The target is MADS-box transcription factor 27, from flowering plants (Mesangiospermae). Its binding site combines an exposed β-strand with neighbouring helices, and the binder is a 67-residue minibinder.

Target sequence: MGRGKIVIRRIDNSTSRQVTFSKRRNGLLKKAKELAILCDAEVGLVIFSGTGRLYDYSSTSMKSVFDRYKKAKGESHMTTASEARIWQEEAANLRQQLQNLQENQRKLTGEELSGLSVKDLQNLENRLEMSLRGVRMKKEQILKDEIQELNRKGYLVHQENLELYKKLNLIQENLELYKKVLNKS

Starting binder: GTEIIVFIFKGNRVSKNVFTIDDDGKTVKARFYTYYRNPDGSLAKEEEKEMELLPEEVFDYMEEFRQ

Here is the predicted structure of the unmutated complex.
Amino acid sequence: MGRGKIVIRRIDNSTSRQVTFSKRRNGLLKKAKELAILCDAEVGLVIFSGTGRLYDYSSTSMKSVFDRYKKAKGESHMTTASEARIWQEEAANLRQQLQNLQENQRKLTGEELSGLSVKDLQNLENRLEMSLRGVRMKKEQILKDEIQELNRKGYLVHQENLELYKKLNLIQENLELYKKVLNKS
Amino acid sequence: GTEIIVFIFKGNRVSKNVFTIDDDGKTVKARFYTYYRNPDGSLAKEEEKEMELLPEEVFDYMEEFRQ
């Protein structure tokens, strides 16, 4: 069997570390699933990230995993505090995800903003400003293109009018010459 | 640092593998706990190991149950 393919490494930039960790997390989840299938085993995986986020996987349920470990080790020693903390953090993470989605939906619909800090409002304002700038830029480009087309059409009509005046002037000149010929007689 | 905990149950063998990744991401401290339980719940055997790993070696120790 080959070595594991996942390298987990702390990165100074938290955004870059988040992306790299996500790829490594997925690899760990894949390996845990492989172990459960290939070894006919119950597998549980818990990851506490450097940012304090909790990720978990179980081939059955995390409750089953914790209950079996607690029974195997001895109920009084480790499982109550660690199990409670893991469940509490998983529940908190899910609640936060739900809250973030609900707040994003409300902010985009212009609904209630109470409870937001000044920093939160500033961040929202910046996001809305960037989106609005994009919409304005597109609208301005469309209007600019329409103005350019109208100007081009106006120029063509003006050129047609000049040609028509030129033609009318030639007709009028011919009529005057004709009149002069008739009067000499 | 990042902490990874893997629980593996096969037969009467219960394993907890804890990998703690250093803040700089260069080394991993690994602790392995294995418990063997009789059907009546009594402890038959208990093992504990600790070692340092490179991050790429973490999955090697998840493979021990393939045999």

The binder's first strand pairs with target residues Glu42 to Phe48. Its helix lies against the target's Leu28, Lys31 and Leu35, while its sheet meets the target's Val65, Tyr69 and Ala72. All structures here, and every verdict on whether binding improves, worsens or holds, come from computation rather than experiment. Each round is compared with the reference, the best design so far.

What does E3W/F7V do in round 1? Both positions lie in the binder's first strand: Glu3 pairs with target Phe48, while Phe7 pairs with target Gly44 and rests against Val65, Phe66 and Tyr69.

Prediction: The effect is strongly negative, so the starting design remains the reference. The variant cannot be placed reliably on the target. Valine may be too small to replace the ring, but the tryptophan could also be responsible.

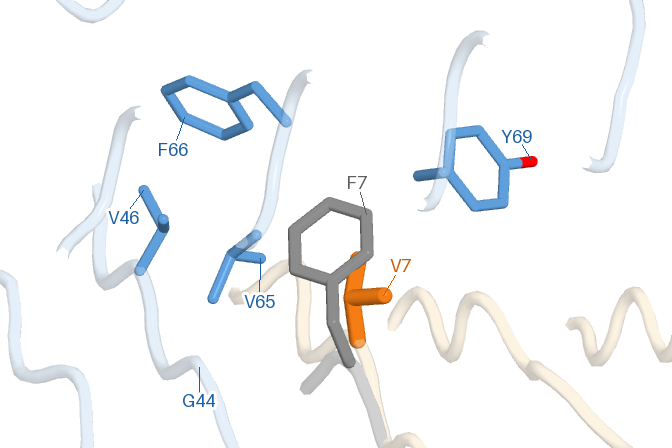
F7V overlaid on the earlier pose, with the old side chain gray, the new one orange, and target Gly44, Val65, Phe66 and Tyr69 blue. Each close-up shows one of several predicted models, with close polar atoms joined by dashes; only those that persist from model to model count as bonds in the text.

In round 2, how does F59E fare? Phe59, in the binder's helix, touches target Gly27, Leu28 and Lys31.

Prediction: The mutation is expected to help and joins the reference. Glu59 still touches Gly27 and Leu28. Binder Lys10 gains a hydrogen bond to the target's Cys39 backbone, binder Glu63 reaches target Leu35, and binder Arg66 no longer sits near the like-charged Lys31. An acidic residue probably suits this positively charged target helix.

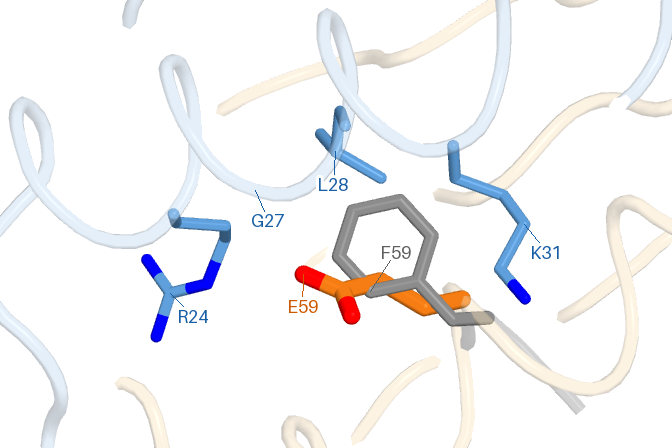
F59E overlaid on the new pose, with target Arg24, Gly27, Leu28 and Lys31.

What follows from L53I in round 3? Leu53, in the binder's fourth strand, has no lasting target contact.

Prediction: Expected binding is essentially unchanged, and the reference stays. Ile53 makes no lasting contact either, and the contacts gained and lost elsewhere seem to balance.

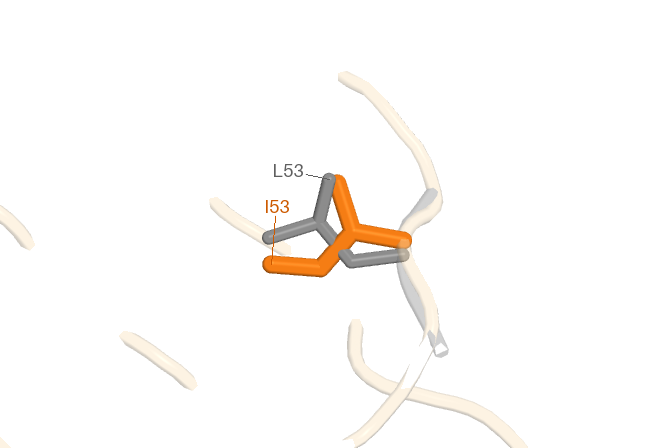
L53I overlaid on the new pose, with no target residue nearby.

Round 4 tries D24E, at a binder loop position that does not engage the target. What does a longer acidic side chain do?

Prediction: The effect is neutral, so Asp24 stays. Glutamate keeps the charge and likewise finds no partner.

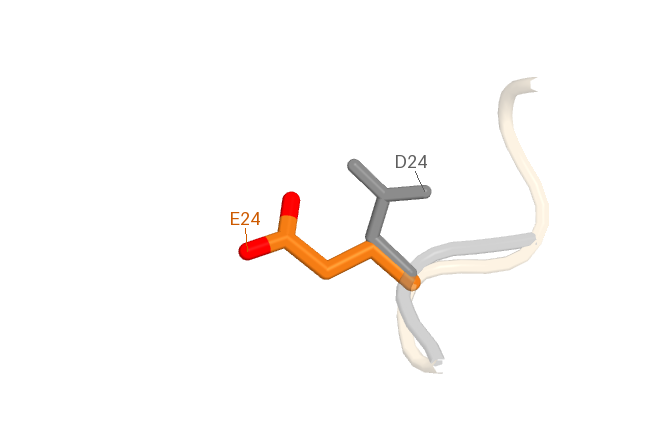
D24E overlaid on the new pose, with no target residue in range.

How does R37M/R66A turn out in round 5? Arg37, in the binder's third strand, touches target Ala72 and hydrogen-bonds to the backbone of Lys71 and Ala72. Arg66, in the binder's helix, now has no persistent contact.

Prediction: The variant is predicted to bind more tightly, and both mutations carry forward. Met37 keeps the Ala72 contact without the hydrogen bonds, and binder Lys16 gains a hydrogen bond to target Tyr69. Removing positive charges near a site rich in lysine and arginine may help, though neither mutation is tested alone.

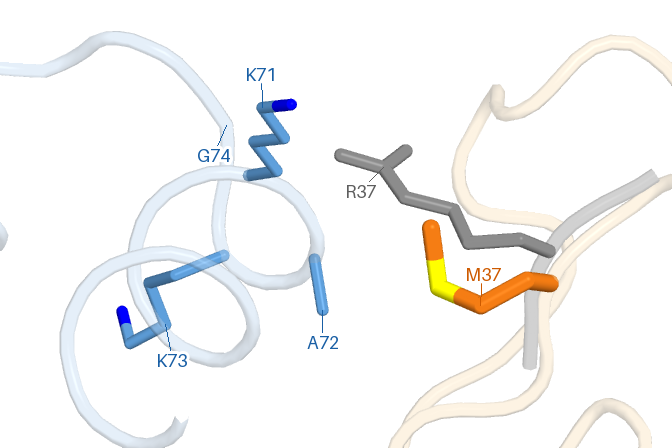
R37M with target Lys71, Ala72, Lys73 and Gly74.

What about E48M in round 6? Glu48 sits in the binder's fourth strand, without a regular target partner.

Prediction: No appreciable change is expected, and the reference stands. Met48 also stays out of the interface.

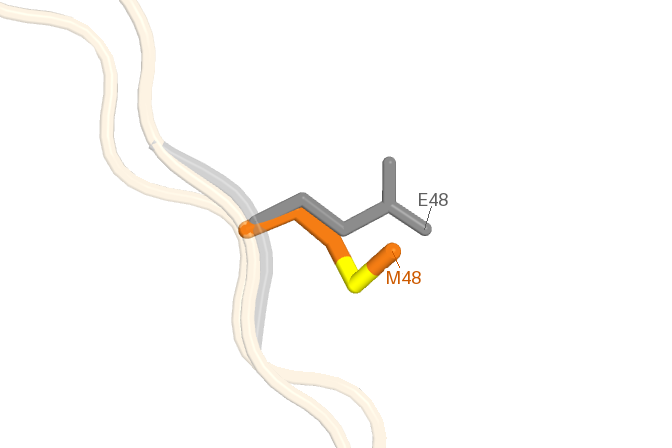
E48M overlaid on the new pose, with no target residue close by.

Round 7 brings M62R. Met62, in the binder's helix, nestles against target Leu28, Lys31, Ala32 and Leu35. How does arginine do there?

Prediction: It is expected to hurt badly and is dropped. The binder shifts, Arg62 touches only Lys31, and binder Ile21 and Glu63 lose their packing against target Arg24 and Leu35, respectively. This largely nonpolar patch probably accommodates a charge poorly, especially a positive one beside Lys31.

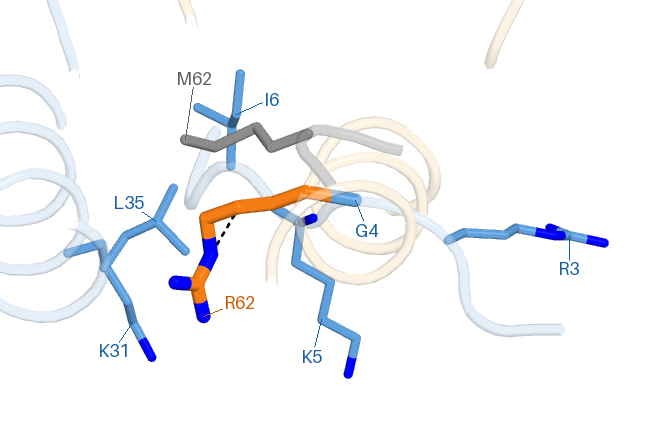
M62R overlaid on the new pose, with target Arg3 to Ile6, Lys31 and Leu35.

What happens with I8R/A44V in round 8? Ile8, in the binder's first strand, only grazes target Leu35, Ala41 and Glu42; Ala44, in its fourth, has no lasting contact.

Prediction: The variant is predicted to bind far more weakly and is set aside. Arg8 brushes target Ala41, Glu42 and Val43, while Val44 finds no partner. The binder moves, and its Tyr35 and Met37 lose target Lys73 and Ala72. Bulk and charge on the pairing strand are a plausible cause, but the two mutations are not separated.

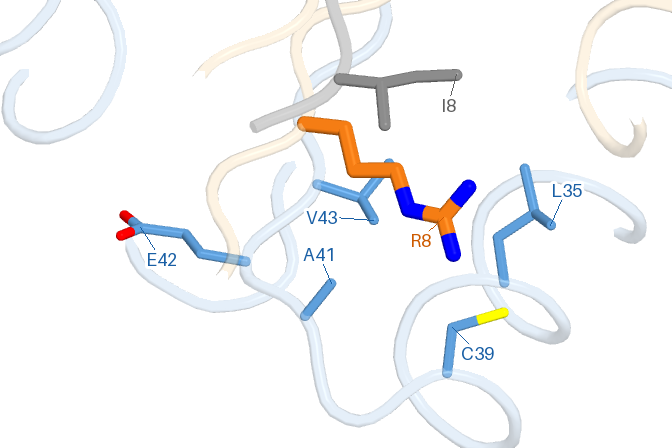
I8R with target Leu35, Cys39, Ala41, Glu42 and Val43.

In round 9, what comes of L54V/M62G? Binder Leu54 lies in a loop off the interface, whereas Met62 covers the target's Leu28, Lys31, Ala32 and Leu35.

Prediction: The effect is large and negative, leaving the reference in place. Neither new residue holds on to the target, and the binder shifts, forming new contacts with target Glu83 and Ile86. Although L54V may contribute, this result and round 7 together suggest that position 62 needs a sizeable nonpolar side chain.

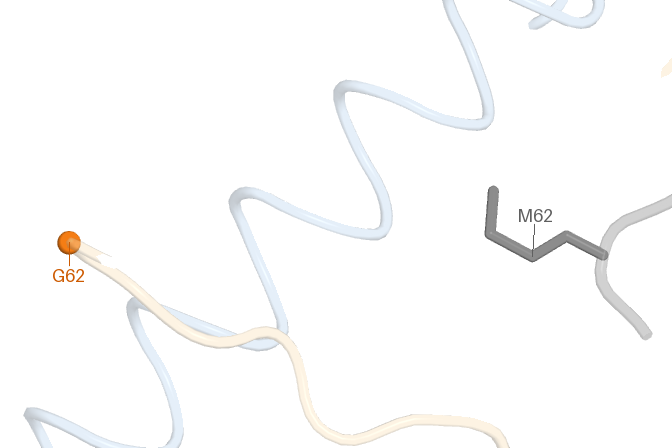
M62G overlaid on the new pose, with no target residue near enough to draw.

How does I5E affect binding in round 10? Ile5, in the binder's first strand, pairs backbone to backbone with target Val46.

Prediction: Binding is expected to stay about level, so Ile5 remains. Glu5 keeps the pairing and adds a hydrogen bond to target Ser82, while binder Lys16 loses its bond to target Tyr69. The position probably works mainly through its backbone.

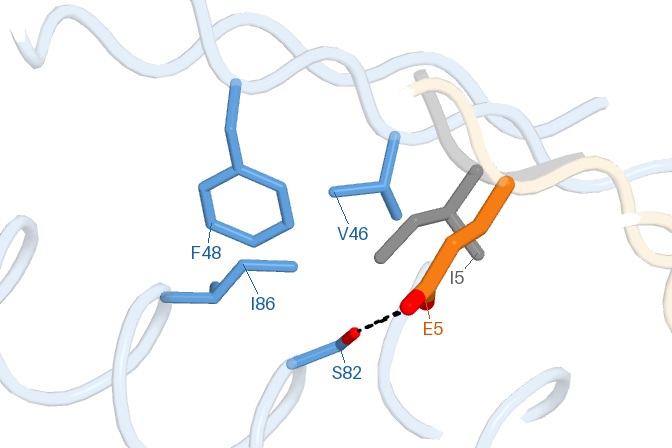
I5E with target Val46, Phe48, Ser82 and Ile86.

Round 11 tests E3I/I21W. Binder Glu3 pairs with target Phe48, and Ile21, in the binder's second strand, leans on target Arg24. What results?

Prediction: The pair is expected to hurt greatly and is not kept. Ile3 contacts target Phe21, Arg25, Leu28, Leu45 and Ile47, and Trp21 also meets Phe21. The strand slips by one residue: binder Thr2 now pairs with target Phe48, and binder Ile4 with target Val46, abandoning Leu28 and Ile47. A hydrophobic residue at position 3 may compete for Ile4's place. That would also fit round 1, though both rounds include a second mutation.

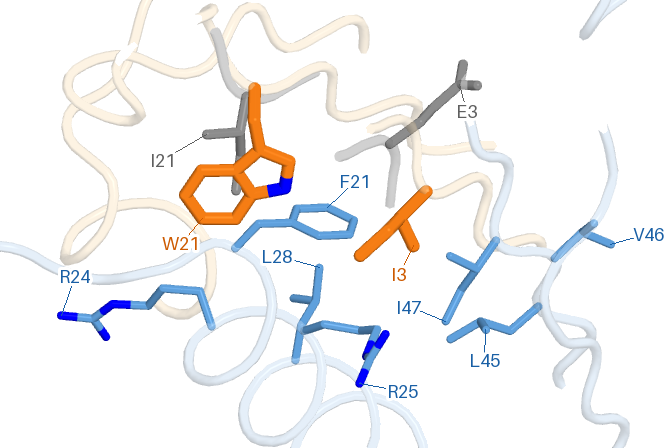
E3I/I21W overlaid on the new pose, with target Phe21, Arg24, Leu28 and Ile47.

What does K10Y bring in round 12? Lys10, in the binder's first strand, hydrogen-bonds to the backbone of target Cys39.

Prediction: The effect is roughly neutral, and Lys10 stays. Tyr10 rests on target Ala41 instead, while binder Tyr35 loses target Lys73. The new packing may simply offset the losses.

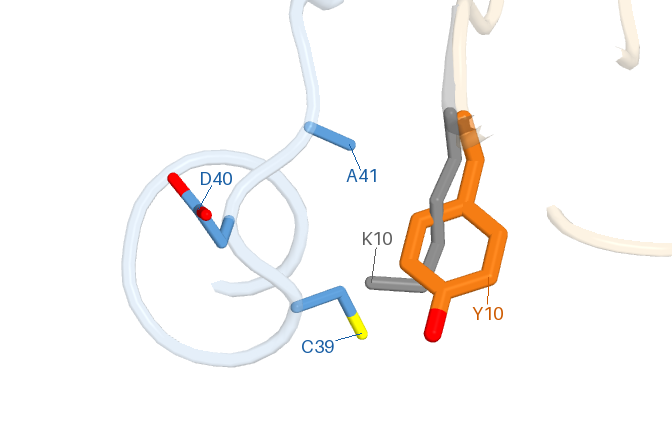
K10Y with target Cys39, Asp40 and Ala41.

In round 13, how does I4W/K45I compare? Ile4, in the binder's first strand, sits against target Leu28 and Ile47; Lys45, in its fourth, has no regular partner.

Prediction: The variant is predicted to bind more weakly, so the reference holds. Trp4 adds target Phe21, Arg24 and Arg25 to its contacts, while Ile45 stays unengaged. The binder's helix gains some packing, but its Lys16 loses the hydrogen bond to target Tyr69 and its Ile21 leaves Arg24. The large ring may crowd its neighbours, although K45I could share the blame.

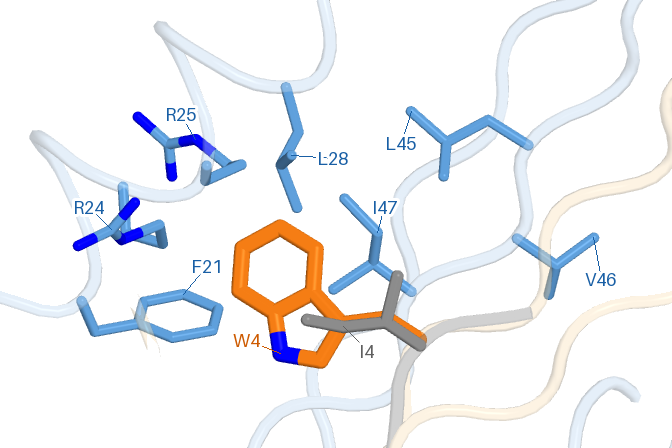
I4W with target Phe21, Arg24, Arg25, Leu28 and Ile47.

What is the effect of D23P in round 14? Asp23 lies in a binder loop with no lasting target contact.

Prediction: The effect is positive, and Pro23 enters the reference. It has no target partner either. Elsewhere, binder Glu59 trades target Gly27 for Leu28 and Lys31, and binder Ala66 meets target Leu35, while binder Thr2 and Lys16 lose hydrogen bonds. These contacts do not clearly explain the gain; proline may stiffen the loop.

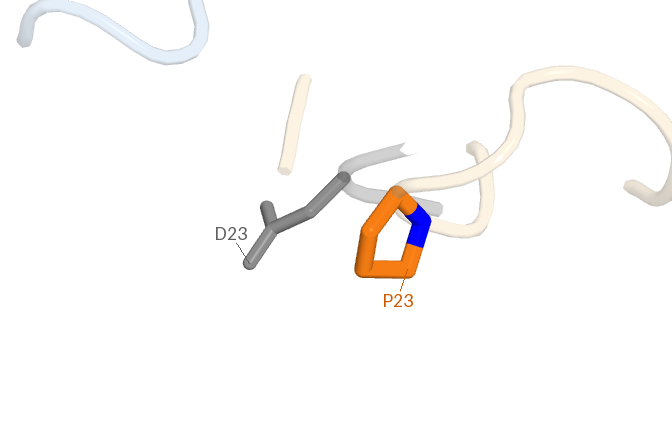
D23P, with no target residue near enough to show.

How does V58R fare in round 15? Val58, in the binder's helix, lightly touches target Arg24 and Leu28.

Prediction: The variant is predicted to bind much more weakly, and Val58 stays. Arg58 lies close to the like-charged Arg24, and the binder shifts. Its Glu59 loses target Leu28 and Lys31, and its Glu63 loses a salt bridge to Lys31. Charge repulsion is the likely cause, perhaps along with bulk.

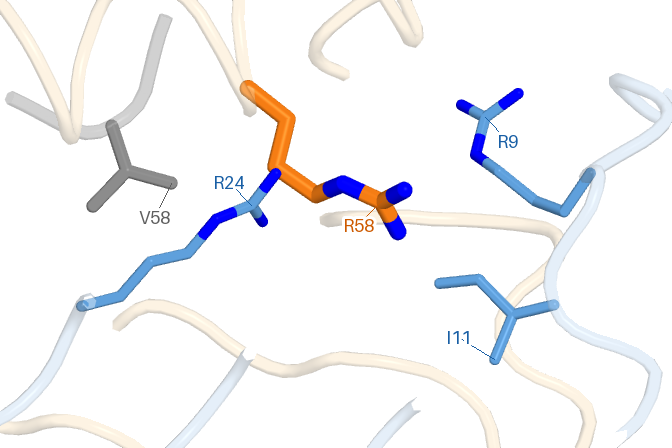
V58R overlaid on the new pose, with target Arg9, Ile11 and Arg24.

The best design overall carries D23P/R37M/F59E/R66A and is predicted to bind far more tightly than the start.

Final binder: GTEIIVFIFKGNRVSKNVFTIDPDGKTVKARFYTYYMNPDGSLAKEEEKEMELLPEEVEDYMEEFAQ

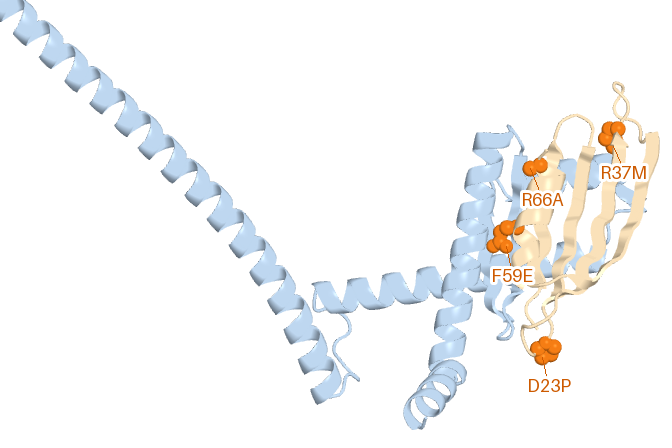
The final complex, with the target pale blue, the binder pale orange and the mutated side chains as orange spheres.

The predictions favor a binder whose positions 3, 5, 7 and 9 pair through the backbone with target Phe48, Val46, Gly44 and Glu42. A medium-sized hydrophobic residue at position 4 covers target Leu28 and Ile47. The binder's aromatic Phe7, Phe9 and Tyr35 gather around target Tyr69, and its nonpolar Val14 and Met37 meet target Ala72, though none of these is varied alone.

On the binder's helix, the predictions favor a long nonpolar side chain at 62, against target Ala32 and Leu35, and glutamates at 59 and 63, which form salt bridges with target Arg24 and Lys31 in the final model. Away from the interface, they favor proline at 23. They argue against arginine at 58 or 62 and, less certainly because the mutations come in pairs, against hydrophobic residues at 3, tryptophan at 4 or 21, a small residue at 7, arginine at 8 and glycine at 62.